Interviewer: An arginine on one strand of this site offers a binder both a positive charge and a long stem to lean against. The protein is a putative quinol monooxygenase from Vibrio, possibly just one domain of it.

The target sequence is: MSKVILQGHILVPDNDLEAVTQALVVHKELTLEEPGCIVFRVSQSSLQPNRFEVYEEFTSREAFEAHQQRVKTSE

The starting binder, a nanobody, is: QVQLVESGGGLVQPRGSLRLSCAASGFTSKITTMSWYRQAPGKEREMVSTINYIRDKTNYSDSVKGRFTISRDNAKNTVYLHMNSLKPEDTAVYYCNAQYGLKDPWGQGTQVTVSS

Predicted starting complex, target first:
Amino acid sequence: MSKVILQGHILVPDNDLEAVTQALVVHKELTLEEPGCIVFRVSQSSLQPNRFEVYEEFTSREAFEAHQQRVKTSE
Amino acid sequence: QVQLVESGGGLVQPRGSLRLSCAASGFTSKITTMSWYRQAPGKEREMVSTINYIRDKTNYSDSVKGRFTISRDNAKNTVYLHMNSLKPEDTAVYYCNAQYGLKDPWGQGTQVTVSS
Repeated sequence: MSKVILQGHILVPDNDLEAVTQALVVHKELTLEEPGCIVFRVSQSSLQPNRFEVYEEFTSREAFEAHQQRVKTSE
Repeated sequence: QVQLVESGGGLVQPRGSLRLSCAASGFTSKITTMSWYRQAPGKEREMVSTINYIRDKTNYSDSVKGRFTISRDNAKNTVYLHMNSLKPEDTAVYYCNAQYGLKDPWGQGTQVTVSS
């Protein structure tokens, strides 16, 4: 059983910033409800408002893949 | 904005106990997650325990399961880490982290030293 850790960032165009910021708050709350989510941190950079840092931990590859499927179907 | 202040660290003997506190102030109603991380000298910061406010779901690293317990007191906006059966390997600076909206402030850290 292997924990999955992902780390990265998202760059968001100015025209999309307000909408993406609000959607990310909802996305984060929904992800935190997933059984296999250990950590889900999304934060907006104070120096670069268009940059969002992301750090995720899931209990297994299967948990991470279930997360990705949920994200796809909730578009 | 949210500010976090850790306390309760100190020097303790092996198999001893400590209780860490993380007091949150400011815009605390929007916090969704509180976590404890630790960083030993020469190592990367690692997750110790987290509590998700949505259903009070807790998670622990394998190295602390059965020995540490995270809990919260909403009236005081405070999260605790109850550490029992302490080992020298638990020596580290312990950091509190909060998630609120798209911000993730960190506390200043509190030193825990477990020595024989």

Designer: That arginine is the target's Arg41, numbering sequentially along each chain rather than by an antibody scheme. All structures and binding outcomes here are computed, with no experimental support.

Interviewer: The binder's Ile54, in CDR2, rests against the target's Glu33. Can glycine in its place be regarded as beneficial?

Designer: No, it is predicted to be inconsequential. Glycine makes no lasting contact, but the binder's Met47 and Asn52 settle against the target's Val39 and Leu32, perhaps compensating.

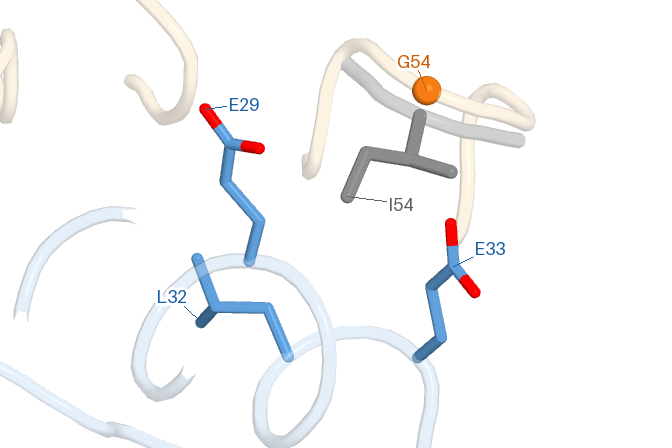
Glycine in place of Ile54 near Glu29, Leu32 and Glu33, with the old side chain gray, the new orange and target residues blue. Throughout, dashed lines are the polar contacts of just the one model drawn; the text follows the consensus of the predictions, so the two can differ.

Interviewer: In CDR3, Asp104 forms a salt bridge with the target's Arg41 and a hydrogen bond to Ser43. Would glutamate there be expected to raise or lower binding?

Designer: Neither; predicted binding holds steady. The hydrogen bond goes but the salt bridge survives, suggesting that charge matters more than length.

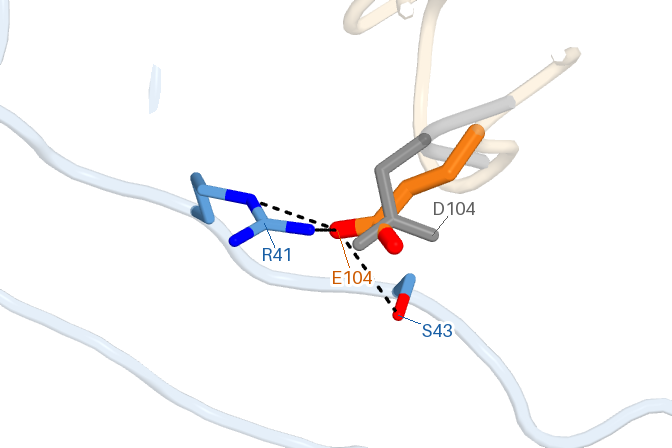
Glutamate in place of Asp104, beside the target's Arg41 and Ser43.

Interviewer: Asn97, also in CDR3, only grazes the target's Arg41. Should isoleucine in its place go into affinity maturation?

Designer: It is optional; modelled binding seems unaffected. Isoleucine finds no stable contact, so its greasy surface apparently goes unused.

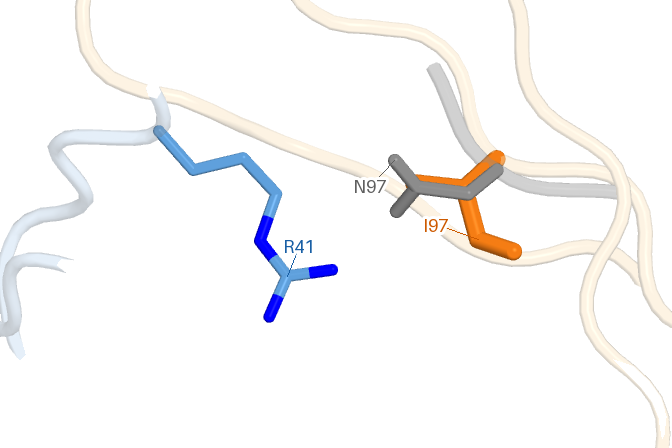
Isoleucine in place of Asn97, near the target's Arg41.

Interviewer: CDR3's Leu102 nestles among the target's Thr21, Leu24, Val25, Val42 and Phe52, with a backbone hydrogen bond to Gln44. Is asparagine there likely to make the binder stickier?

Designer: No, it is predicted to be less sticky, and no reliable bound arrangement emerges. A polar amide probably sheds water for little return in that largely hydrophobic pocket.

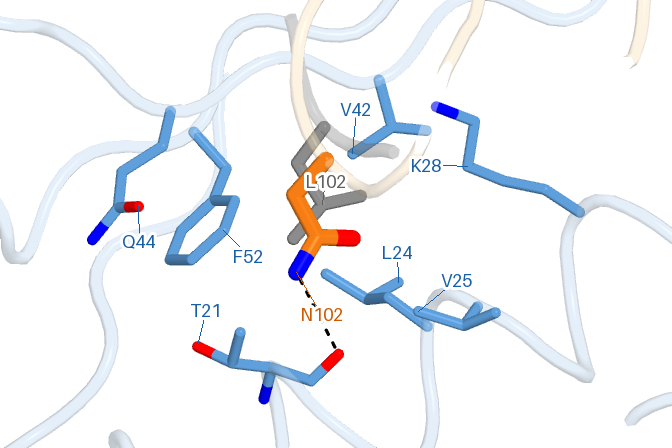
Asparagine in place of Leu102, with target residues including Thr21, Val42 and Phe52.

Interviewer: Next door, Gly101 hydrogen-bonds through its backbone to the target's Lys28. Is leucine there beneficial?

Designer: It makes no real difference to the prediction. The backbone bond persists, and the added side chain gains nothing.

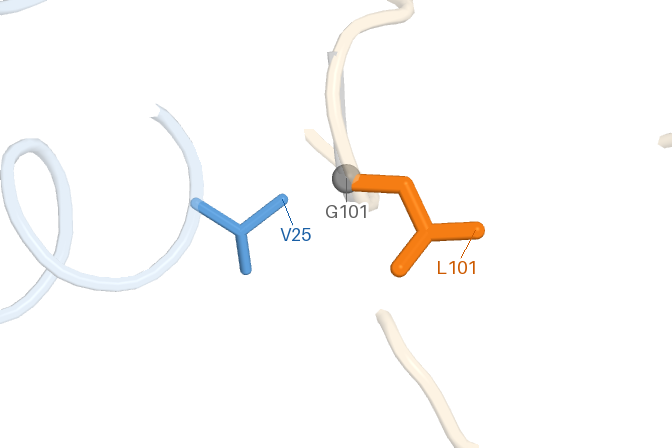
Leucine in place of Gly101, near the target's Val25.

Interviewer: Would tyrosine in place of Ile54, which leans on the target's Glu33, raise or lower binding?

Designer: Neither is expected. The ring merely brushes Glu33. The binder's Asn52 switches its hydrogen bond from the target's Leu32 to Glu33, while the binder's Asp56 comes unfavorably near that same acid. Gains and losses may cancel.

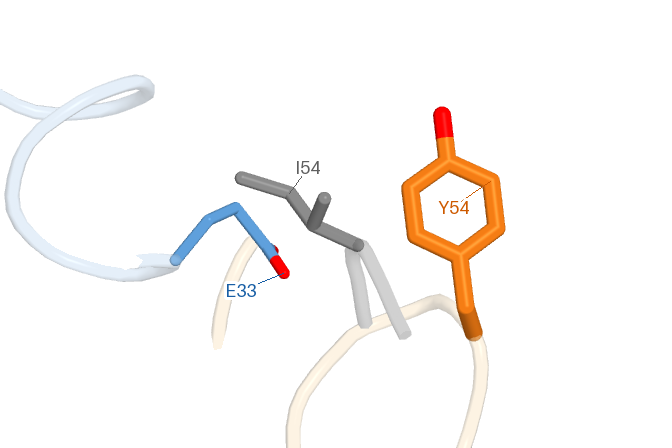
Tyrosine in place of Ile54 near the target's Glu33, with the old binder laid onto the new pose.

Interviewer: Should leucine in place of Asn97, with its faint touch on the target's Arg41, go into maturation?

Designer: Yes, it boosts predicted binding, and this mutant becomes the baseline. Leucine lies against Arg41. Since isoleucine does not, shape seems to count: branching farther from the backbone may let leucine reach the arginine.

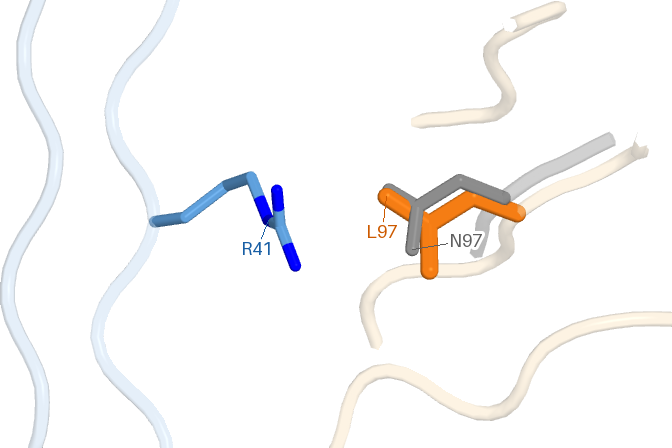
Leucine in place of Asn97, beside the target's Arg41.

Interviewer: Gly101 still has its backbone bond to the target's Lys28. Is arginine there likely to be stickier?

Designer: No, predicted binding is unchanged. That bond remains, and the binder's Lys57 picks up contact with the target's Pro35. As with leucine, position 101 seems to contribute through its backbone.

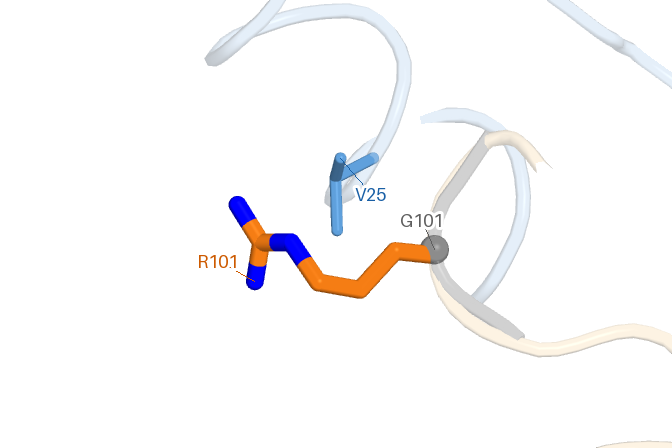
Arginine in place of Gly101, near the target's Val25.

Interviewer: Can tyrosine in place of Asp104, the salt-bridge partner of the target's Arg41, be considered beneficial?

Designer: No, it is predicted to be severely detrimental, with no trustworthy pose. Presumably the lost charge hurts, and the bulky ring may add crowding.

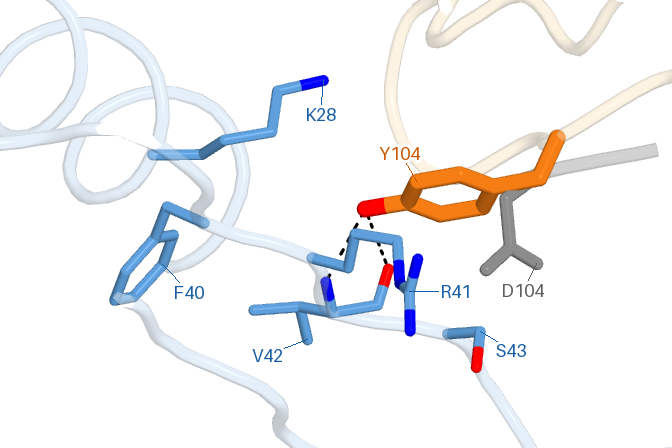
Tyrosine in place of Asp104, with target residues including Phe40, Arg41 and Ser43.

Interviewer: Would asparagine in place of that same Arg41 partner, Asp104, raise or lower binding?

Designer: Lower it, by the prediction, and again the pose is uncertain. Asparagine is nearly aspartate's shape but neutral. With glutamate tolerated, that points to a need for negative charge.

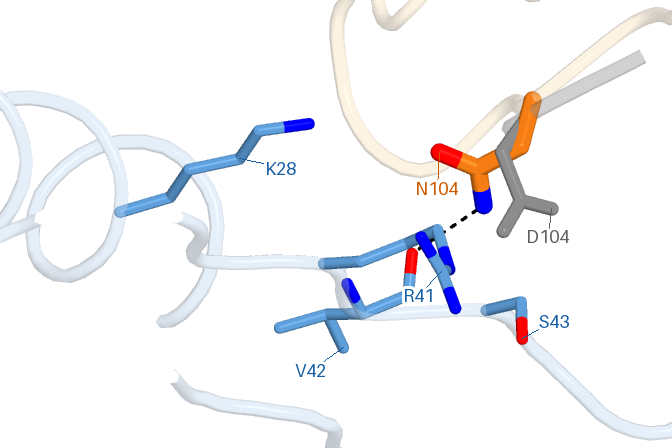
Asparagine in place of Asp104, with target residues including Arg41 and Ser43.

Interviewer: Leu102 occupies the target's pocket between Leu24, Val25 and Phe52. Should valine in its place go into maturation?

Designer: Yes, modelled binding improves, so it joins the baseline. Valine gives up Leu24 and Val25, keeps Thr21, Val42 and Phe52, and fits against Gln44 with the backbone bond intact. It remains hydrophobic, unlike asparagine, and its preference for extended backbones may favor that strand-like pairing.

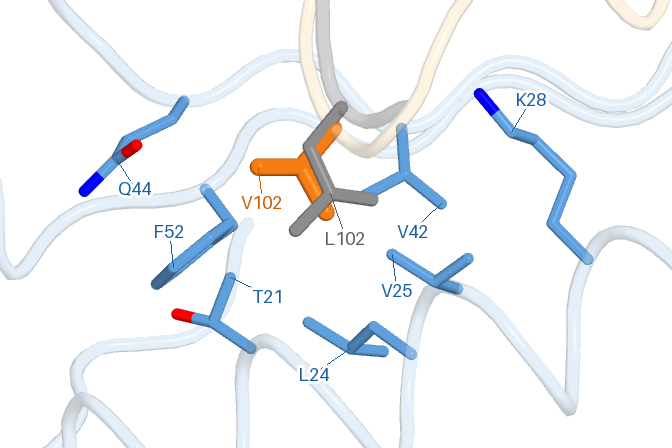
Valine in place of Leu102, with target residues including Thr21, Val42, Gln44 and Phe52.

Interviewer: CDR3's Tyr100 hardly reaches the target's Lys28. Is glutamate there likely to make the binder stickier?

Designer: No, less sticky in the model. Glutamate forms no salt bridge with Lys28, and the binder's Asp104 loses its own with Arg41. Perhaps the tyrosine helps hold the loop in shape.

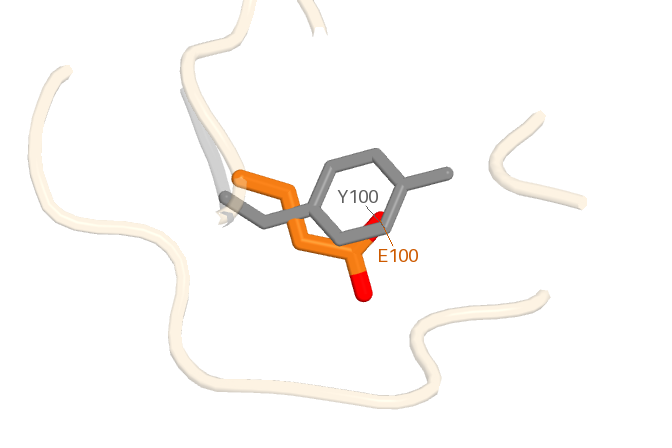
Glutamate in place of Tyr100, with no target residue close enough to draw.

Interviewer: Thr32, in CDR1, skims the target's Lys28, Glu29 and Leu32. Is aspartate in its place beneficial?

Designer: Yes, it is predicted to be, and the baseline takes it on. Aspartate forms a salt bridge with Lys28 and rests on Leu32. This position seems to put an acid within reach of the lysine, as position 100 does not.

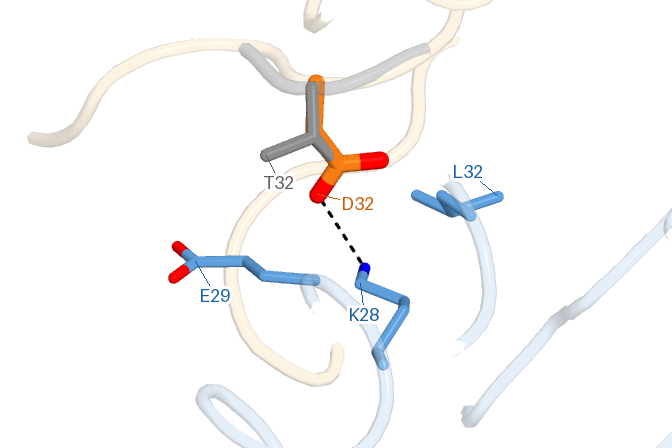
Aspartate in place of Thr32, with the target's Lys28, Glu29 and Leu32.

Interviewer: In CDR2, Asn52 touches the target's Leu32 and hydrogen-bonds to its backbone. Would tyrosine raise or lower binding?

Designer: Lower it sharply, according to the model. Tyrosine still touches Leu32 but bonds to the backbone of Ile38 instead, and the binder's Gln99 loses a hydrogen bond to the target's Phe40 backbone. The larger ring may disturb the fit.

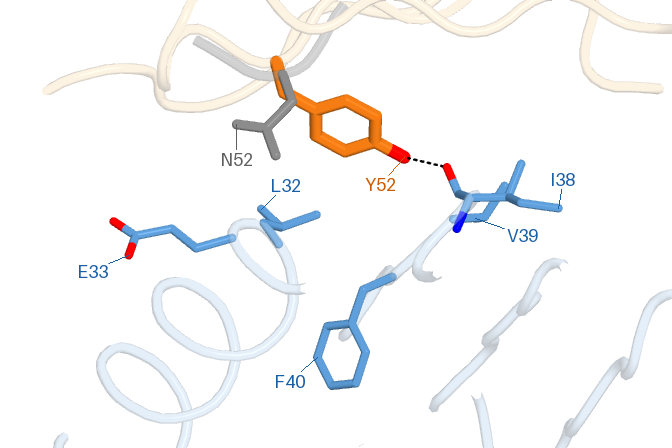
Tyrosine in place of Asn52, with target residues including Leu32, Ile38 and Phe40.

Interviewer: Ile54 now lies across the target's Glu29, Leu32 and Glu33. Should tryptophan in its place go into maturation?

Designer: No, it badly undermines predicted binding. Tryptophan retains only Glu29, and the binder's Asp32 ends up near that like charge. Glycine and tyrosine are tolerated on the starting design, so either tryptophan is too large or this baseline is less forgiving.

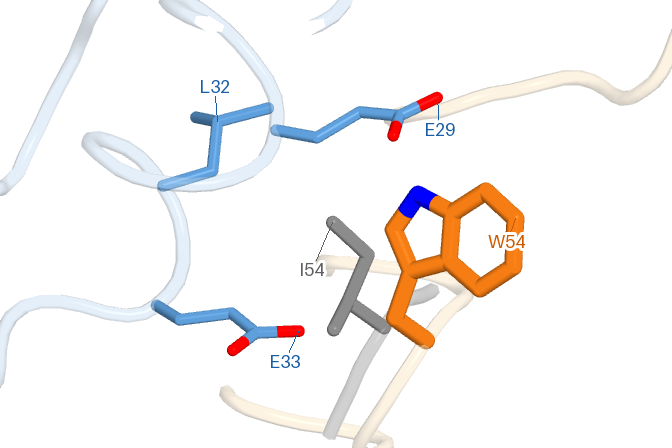
Tryptophan in place of Ile54, with the target's Glu29, Leu32 and Glu33.

Interviewer: CDR2's Thr58 has no persistent contact with the target. Is proline there likely to be stickier?

Designer: Yes, stickier in the prediction, and it enters the baseline. Proline makes no steady contact either. Elsewhere, the binder's Gln99 trades its bond to the target's Phe40 for one to Lys28, and its Lys103 bonds to the target's Gln44. Backbone stiffening might be responsible, but the contacts don't establish how.

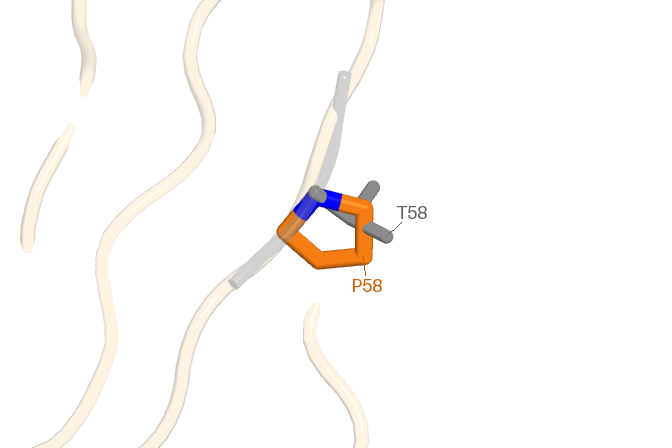
Proline in place of Thr58, with no target residue close enough to draw.

Interviewer: Its neighbor Asn59 sits against the target's Ile38. Can isoleucine there be regarded as beneficial?

Designer: No, it is predicted to be detrimental. The Ile38 contact stays, but the binder's framework Met47 comes away from the target's Val39. The branched side chain may shift that edge of the interface.

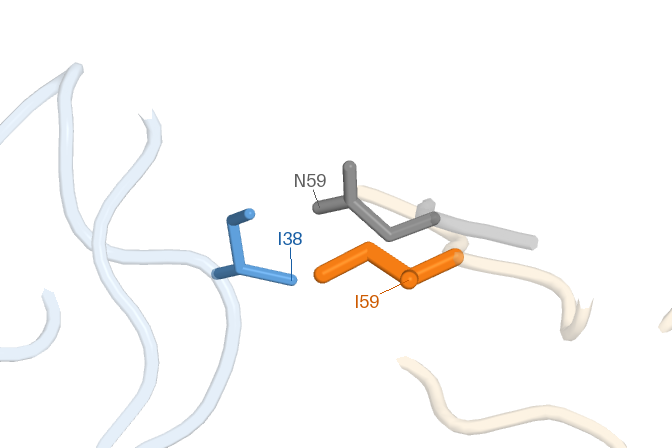
Isoleucine in place of Asn59, beside the target's Ile38.

Interviewer: Which design comes out best overall?

Designer: The one with four substitutions: aspartate in place of Thr32, proline in place of Thr58, leucine in place of Asn97 and valine in place of Leu102. It is predicted to bind far better than the starting nanobody, with a confidently modelled interface.

Its sequence is: QVQLVESGGGLVQPRGSLRLSCAASGFTSKIDTMSWYRQAPGKEREMVSTINYIRDKPNYSDSVKGRFTISRDNAKNTVYLHMNSLKPEDTAVYYCLAQYGVKDPWGQGTQVTVSS

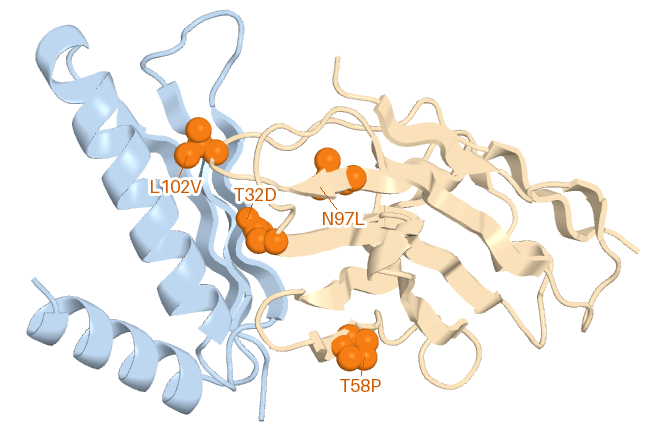
The final complex, target pale blue and binder pale orange, with side chains that differ from the start as orange spheres.

Interviewer: So what does this target want from a binder?

Designer: The predictions favor an acid at binder position 104 and leucine at 97, both meeting the target's Arg41. They favor aspartate at 32 for the target's Lys28, and a compact hydrophobic residue at 102 for the pocket by Val42 and Phe52, its backbone paired with Gln44. In CDR2, they favor keeping Asn52 and Ile54 against the target's Leu32 and Asn59 against Ile38, with proline at 58 helping indirectly. Position 101 tolerates very different side chains.

They argue against losing the charge at 104, and against a polar amide at 102, glutamate at 100, tyrosine at 52, tryptophan at 54 or isoleucine at 59.